# A minibinder on the helical face of an Alteromonas sensor protein

The surface covered by this binder was a largely helical face of a putative sensor/response hybrid from Alteromonas, with exposed hydrophobic side chains lying among polar and charged ones. Every structure and every effect on binding described here was computed, and none was measured at the bench.

Target sequence, possibly a single domain of the protein: MSFESTSLWLREKALQRLAGNHALLKRVVEMFIDQIDEKHLTLTTAVSNRNLEDVRFTSHAIKGVSGDVGAEALRQKASSIEILSASGDWNEIEVNVSALASVIDATKSEMAAAHA

Starting binder, 81 residues: MKGENAEELKNFVRAIFILINLALDEGGEEAAMRRVLSRLGISREEFEDLQRRLYEKDPEAYLKLKRGYDAYIRLFERRMQ

In silico complex, binder last:
């Protein structure tokens, strides 16, 4: 059994990017949580359709927003998927897109716990 | 350190642009922007003022953000065709 230790949420870095504005960070994170499942569905649909351009476009978007909110594990996974979309290795793309679900769930849980 | 207002302004505008891009759906940029600004408690006029203030303080930073945002909107609109 392998264990990968990648930070789910770099809260302090995200806060630093917002100049210490806790209220803004909370609102940005809440909107991220509300929307990330739809982006994952979009990505899954692109894989079902074997549409490399949509895989690249959607993974790039997830990478960008994840980086800005400090969702580092999501950013790294999305970055891997974006790179894979250039090669068209559908087996690896499917594996990585499917793995996003658990990373999303873990990330949302960490963010929600910090906002309680 | 005395740079927080300019950096804060840049990061604020960037966060709003990213949230609008994330909120895009079949209603397009206008609908996404309305939802984001409403959720943040910021009027359209206040957001325009933030953008103008950033441009005045650091026009290169603003134009870089704006170009990235506009490019993303155009790519999204092409996908909806």
């Amino acid at each position: 059994m392998s264990f990968e230790s990648t930070s789910l949420w770099l809260r302090e870095k995200a806060l630093q990017r917002l100049a210490g504005n806790h209220a803004l960070l909370k609102r940005v994170v809440e909107m991220f949580i509300d929307q990330i499942d739809e982006k994952h569905l979009t990505l899954t649909t692109a894989v079902s359709n074997r549409n490399l351009e949509d895989v690249r476009f959607t993974s790039h978007a997830i990478k960008g927003v994840s980086g800005d909110v400090g969702a580092e594990a999501l950013r790294q996974k999305a970055s891997s998927i974006e790179i894979l979309s250039a090669s068209g290795d559908w087996n690896e793309i499917e594996v990585n897109v499917s793995a996003l679900a658990s990373v999303i769930d873990a990330t949302k849980s960490e963010m929600a716990a910090a906002h309680a | 350190m005395k740079g927080e207002n300019a950096e804060e302004l840049k990061n604020f505008v960037r966060a709003i642009f990213i949230l609008i891009n994330l909120a895009l759906d079949e209603g397009g940029e206008e609908a996404a922007m309305r939802r984001v600004l409403s959720r943040l408690g910021i009027s359209r006029e206040e957001f325009e003022d933030l953008q103008r203030r950033l441009y005045e303080k650091d026009p290169e930073a603003y134009l870089k953000l704006k170009r990235g945002y506009d490019a993303y909107i155009r790519l999204f609109e092409r996908r909806m065709q």

At the outset, the binder's first helix ran from target Arg17 across Val28 and Met31 to Gln35. Its second helix met target Arg27, Met31 and Asp34, and its fourth lay over target Phe57. Each round mutated the best design so far, the incumbent, and was compared with it.

## The flanking helices

In round 1, there was reason to expect that Leu40Trp made binding weaker. Leu40, on the binder's second helix, had rested against target Arg27, whereas the variant could not be placed on the target with confidence. The indole may have been too bulky for a site that accommodated leucine.

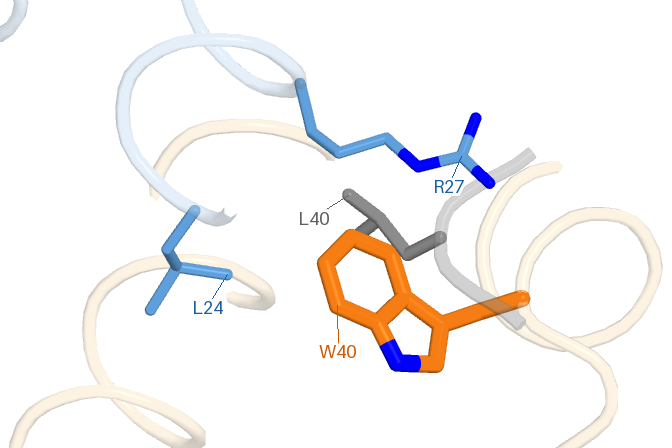
Leu40Trp near target Leu24 and Arg27, with the old side chain in gray, the new one in orange and target residues in blue. The close-ups each come from a single predicted structure, whose polar contacts are dashed; the text follows the consensus of the predictions, so the two can differ.

Versus the incumbent, round 2's variant, Phe76Tyr with Arg79Gly, was predicted to be the weaker binder. Both original fourth-helix residues had touched target Phe57, and Arg79 had formed a salt bridge with target Asp54. No reliable binding mode emerged. Glycine removes the charge and tends to destabilize helices, but the added hydroxyl at position 76 could also have mattered. The starting design stayed.

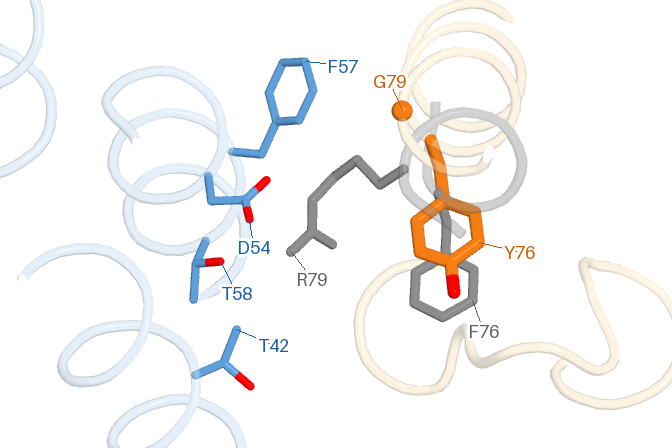
Phe76Tyr and Arg79Gly with target Thr42, Asp54, Phe57 and Thr58.

## The end of the first helix and its loop

Judged against the incumbent, the Ala23Tyr variant of round 3 had a far firmer predicted hold on the target. Alanine had offered only a backbone hydrogen bond to target Gln35. Tyrosine lay against target Met31 and Gln35 and hydrogen-bonded to Asp34, probably covering surface that a methyl group could not reach. The whole binder also shifted: its Glu26 gained a hydrogen bond to target Gln35 and its Leu40 reached Met31, while some contacts lapsed, including that of binder Leu22 with target Phe32. Tyr23 was carried forward.

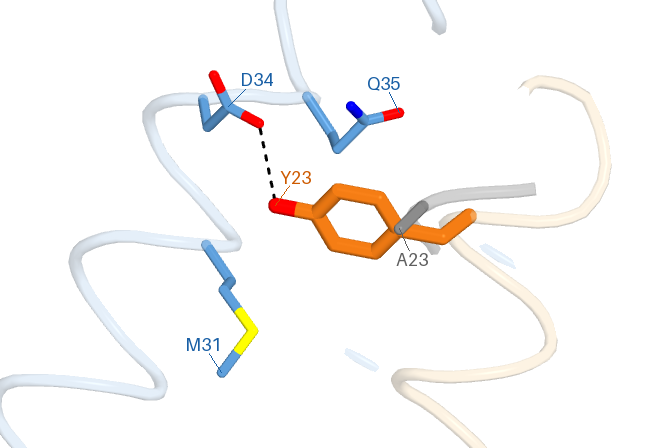
Ala23Tyr with target Met31, Asp34 and Gln35.

As for Tyr23Pro with Leu24Gln in round 4, the binder ended up binding far worse in the prediction, with no dependable placement. Proline removed the ring that had covered target Met31 and Gln35, and may have distorted the helix. The binder's loop residue Leu24 had only grazed target Phe57, so I suspected the proline, although the two effects were not separated.

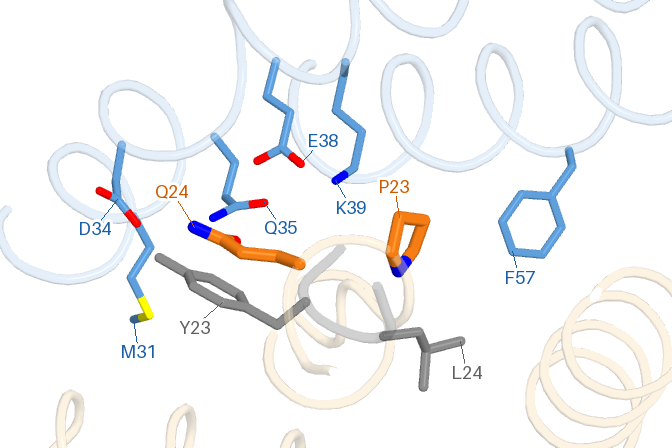
Tyr23Pro and Leu24Gln laid onto the earlier design's pose, with target Met31, Asp34, Gln35, Glu38, Lys39 and Phe57.

In round 5, Tyr23His left the design a much weaker predicted binder. Histidine still touched target Gln35 but lost both the packing against Met31 and the hydrogen bond to Asp34. An aromatic ring alone was apparently insufficient, and tyrosine's greater length and broader nonpolar face seemed to count.

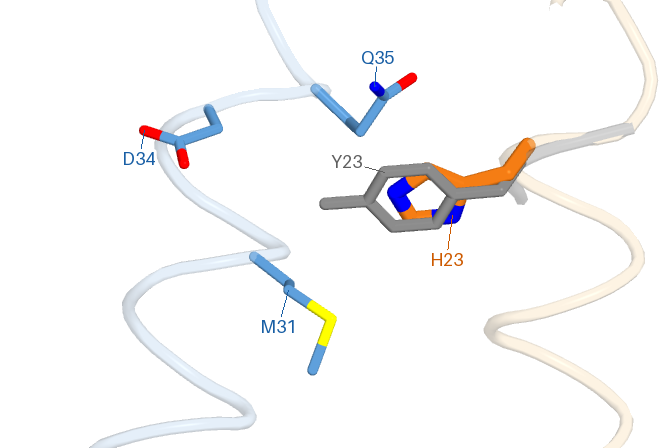
Tyr23His with target Met31, Asp34 and Gln35.

Once Glu26Ala was introduced in round 6, the modelled interaction weakened. This loop glutamate had hydrogen-bonded to target Gln35 while sitting near the like charge of target Glu38. Alanine made no persistent contact, and packing along the binder's fourth helix also rearranged. The hydrogen bond was plausibly worth more than any relief from repulsion.

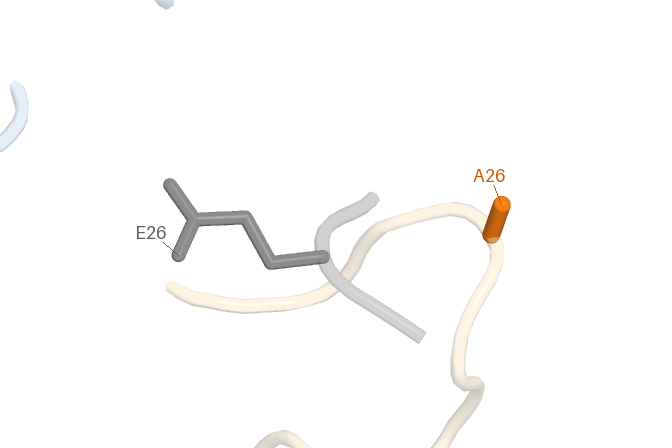
Glu26Ala, with the old binder laid onto the new pose and no target residue near enough to draw.

## Around target Met31 and Phe57

In round 7, there was reason to expect that Leu40Lys made binding far weaker. In the incumbent, Leu40 nestled against target Leu24 and Met31, with its backbone hydrogen-bonded to Arg27. The variant had no trustworthy docking position. A likely cost was putting a positive charge into a hydrophobic patch beside an arginine.

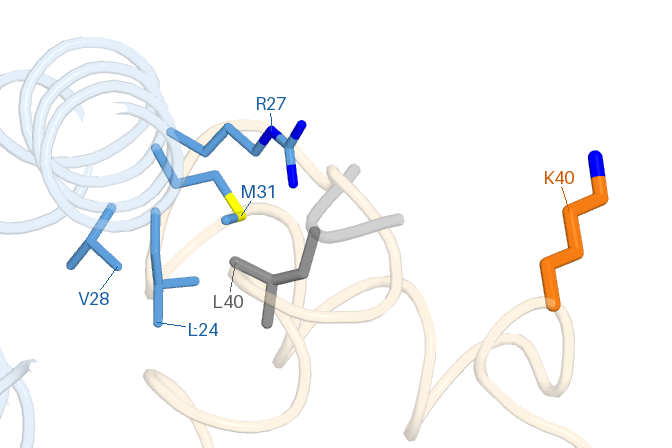
Leu40Lys laid onto the earlier design's pose, with target Leu24, Arg27, Val28 and Met31.

Versus the incumbent, the Tyr72Ile variant of round 8 was computed to be much the weaker binder. From the fourth helix, isoleucine still touched target Phe57 and His60, but it could not reproduce tyrosine's hydrogen bond to the Phe57 backbone. This suggested that nonpolar contact alone served the position poorly.

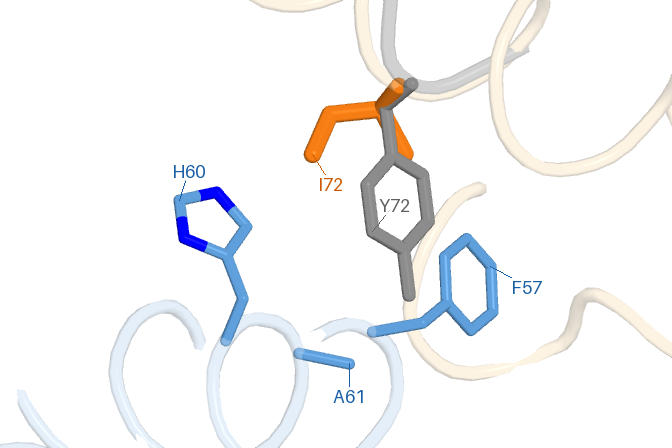
Tyr72Ile with target Phe57, His60 and Ala61.

Judged against the incumbent, round 9's combination of Tyr23Val and Glu26His had a far looser modelled hold. Binder His26 hydrogen-bonded to target Gln35 and Glu38, but Val23 reached only Gln35, giving up Met31 and Asp34. Binder Leu40 also came away from Met31. The losses at position 23 resembled those with histidine there, making the missing tyrosine a plausible cause without clearing His26.

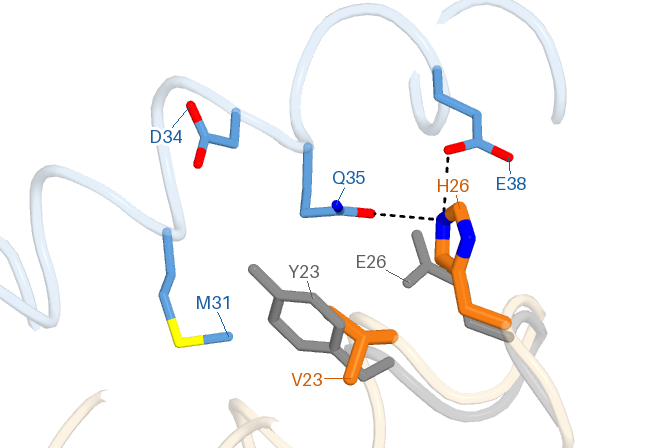
Tyr23Val and Glu26His with target Met31, Asp34, Gln35 and Glu38.

Leu19Ile, in round 10, left the design a far weaker binder by prediction. Both isomers sat on the first helix against target Val28 and Met31, and the only loss was between binder Leu75 and target Glu53, so the contacts did little to explain the result. Branching next to the backbone may have fitted this site badly.

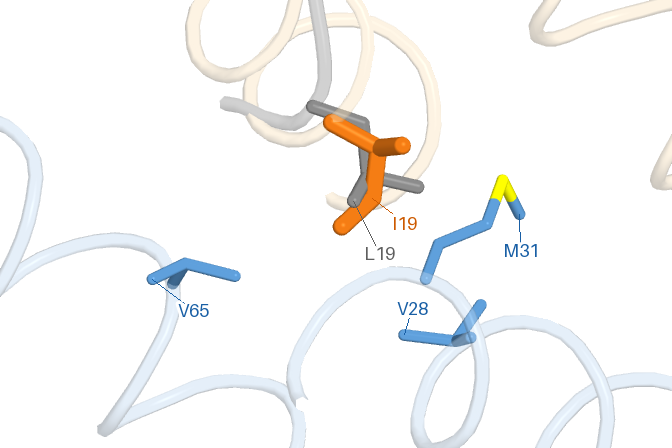
Leu19Ile with target Val28, Met31 and Val65.

With Phe76Leu in round 11, the binder ended up with much worse computed binding. Phe76 had leaned on target Phe57, whereas leucine found no lasting partner, and binder Leu75 again lost target Glu53. The smaller aliphatic side chain probably could not replace the meeting of aromatic rings.

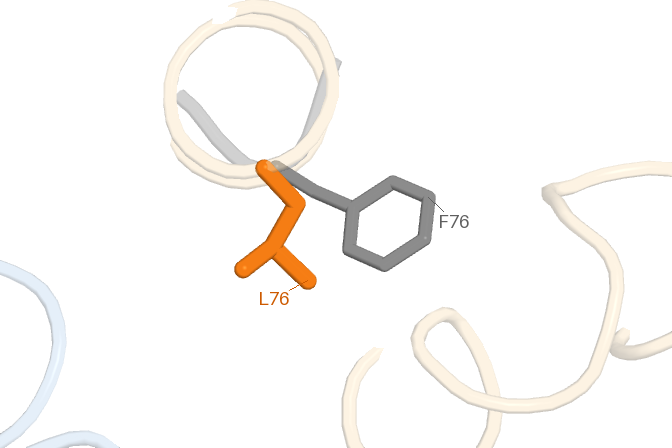
Phe76Leu, with the old binder laid onto the new pose and no target residue within drawing distance.

Once Arg14Lys and Leu40Asp were introduced in round 12, the predicted interaction weakened sharply, and no convincing complex formed. Arg14, on the first helix, had made a salt bridge with target Asp68 despite the nearby target Arg17. Leu40 had covered target Leu24 and Met31, an unpromising place for a carboxylate. Either mutation could have contributed, and the Ala23Tyr design remained the incumbent.

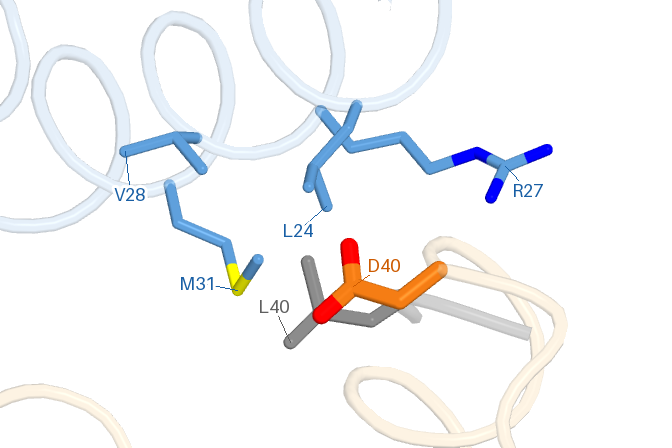
Leu40Asp laid onto the earlier design's pose, with target Leu24, Arg27, Val28 and Met31.

## The charged rim

In round 13, there was reason to expect that Phe12Ile with Leu75Glu made binding stronger. On the first helix, Ile12 kept target Leu18 and Leu24 but let go of Ala19. On the fourth, Glu75 preserved leucine's contact with target Phe57 and added a salt bridge to Arg56, though it lay near the like-charged Glu53. The salt bridge was an attractive explanation, but neither mutation was tested alone. Both were carried forward.

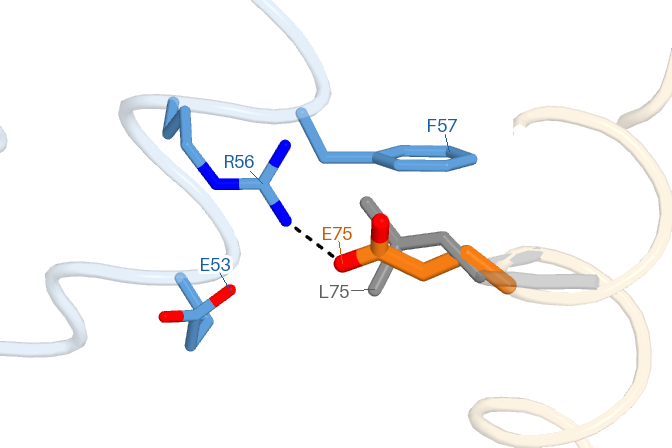
Leu75Glu with target Glu53, Arg56 and Phe57.

Versus this incumbent, round 14's variant, Arg39His with Glu75Leu, was predicted to be about as good a binder. On the second helix, His39 traded arginine's salt bridge with target Asp34 for packing and hydrogen bonds with Arg27 and Glu30, while retaining Met31. Binder Leu75 kept target Phe57 but surrendered the bridge to Arg56. The effects might have cancelled or both been small, and neither mutation was kept.

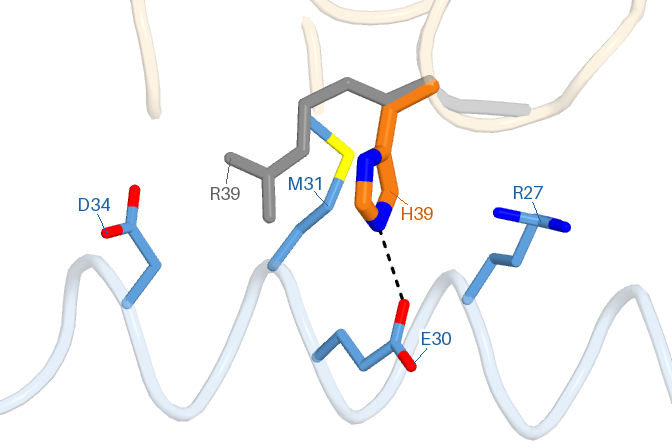
Arg39His with target Arg27, Glu30, Met31 and Asp34.

## The middle of the interface

Judged against the incumbent, the Leu19Ala variant of round 15 had a modelled hold neither appreciably firmer nor looser. The alanine kept target Met31 and lost Val28, while binder Leu40 picked up target Leu24. Set beside the isoleucine result, this suggested that position 19 tolerated lost bulk better than altered branching, although the two were tested in different incumbents. Leu19 stayed.

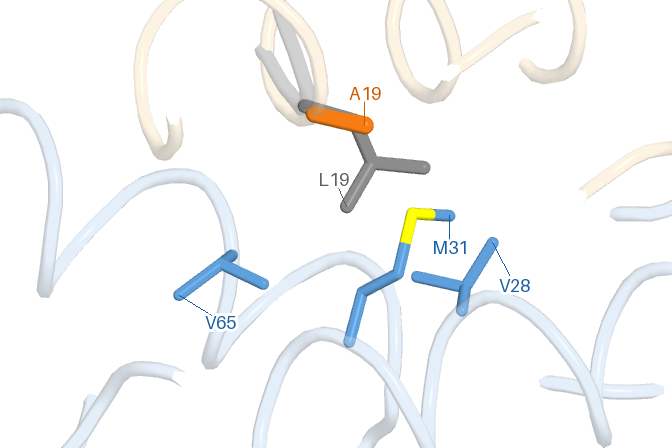
Leu19Ala with target Val28, Met31 and Val65.

As for Leu22Lys in round 16, the binder ended up with far worse predicted binding. Leu22, on the first helix, had fitted among target Gln35, Lys39 and Val65, with a backbone hydrogen bond to Lys39. The variant could not be positioned reliably. Partly burying a positive charge beside the target's own lysine was presumably costly.

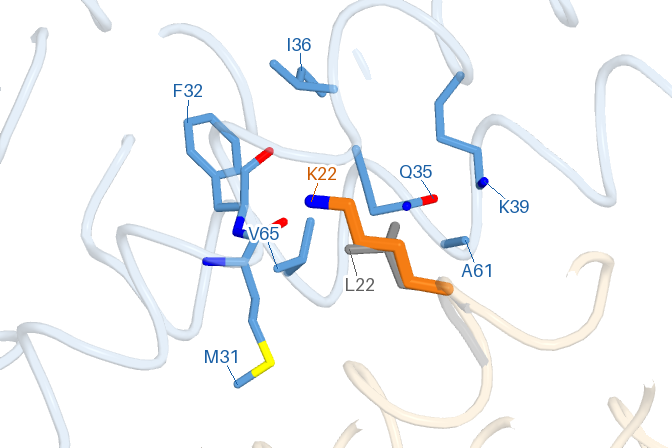
Leu22Lys laid onto the earlier design's pose, with target Met31, Phe32, Gln35, Ile36, Lys39, Ala61 and Val65.

In round 17, Ile18Asn left the design a stronger predicted binder. Asparagine retained isoleucine's packing against target Gly64 and Val65 and added hydrogen bonds to the Gly64 backbone and to Asp68. Glycine leaves the main chain accessible, which probably suited a small amide. Further along the first helix, Leu19 gained target Val65 and Leu22 regained target Phe32. Binder Tyr23 lost its hydrogen bond to target Asp34, implying that this particular bond was dispensable. Asn18 was carried forward.

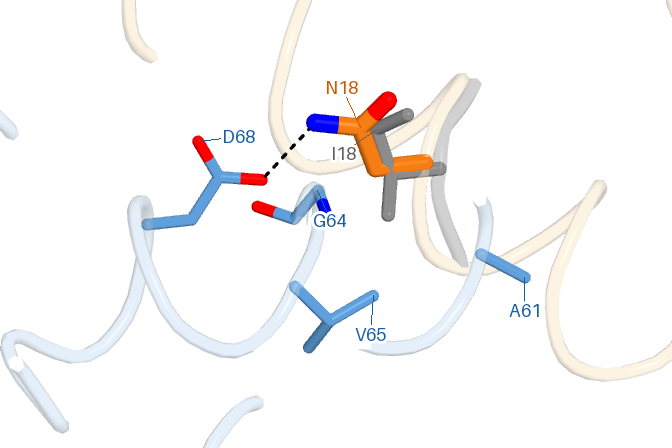
Ile18Asn with target Ala61, Gly64, Val65 and Asp68.

Once Tyr72Asp was introduced in round 18, the computed interaction persisted at about the same strength. Aspartate gave up tyrosine's packing against target Phe57 and His60 and its bond to the Phe57 backbone, but hydrogen-bonded to His60 instead. Given how isoleucine had fared in an earlier incumbent, hydrogen bonding seemed to matter more here than the ring. Tyr72 was retained.

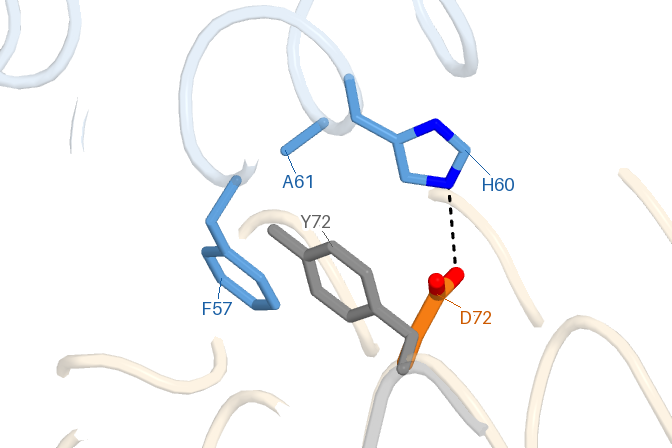
Tyr72Asp with target Phe57, His60 and Ala61.

## The interface as a whole

The best design was that of round 17, which carried Phe12Ile, Ile18Asn, Ala23Tyr and Leu75Glu and was predicted to bind far better than the start.

Its sequence: MKGENAEELKNIVRAIFNLINLYLDEGGEEAAMRRVLSRLGISREEFEDLQRRLYEKDPEAYLKLKRGYDAYIREFERRMQ

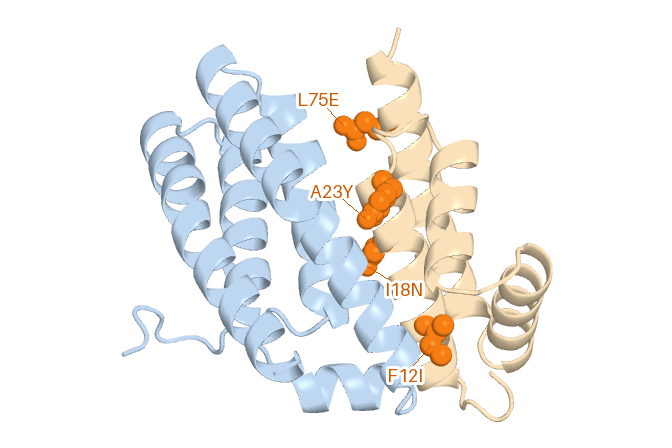
The final complex, with the target in pale blue, the binder in pale orange and side chains that differ from the start as orange spheres.

The predictions favored a binder that covered the patch around target Met31 and made hydrogen bonds along its borders. Tyrosine at binder position 23, spanning target Met31 and Gln35, was the clearest preference, with alanine and histidine far behind. Leucine was preferred at binder positions 22 and 40, where hydrophobic surface adjoined a basic target residue. Position 19 accepted leucine or alanine.

Polar side chains were favored where they found partners: Asn18 against target Gly64 and Asp68, Glu26 against target Gln35, and tyrosine or aspartate at position 72 near target His60. Target Phe57 appeared to want an aromatic neighbor, supplied by binder Phe76. Ile12 and Glu75 were favored only as a pair, and the salt bridges from binder Arg14, Arg39 and Arg79 were never tested in isolation.

The predictions argued against lysine at binder position 22 or 40, tryptophan at 40, alanine at 26, a shorter side chain at 23 and isoleucine at 72. They also disfavored the mild-looking Leu19Ile and Phe76Leu, suggesting that a side chain on this surface needed the appropriate shape as well as the appropriate chemistry.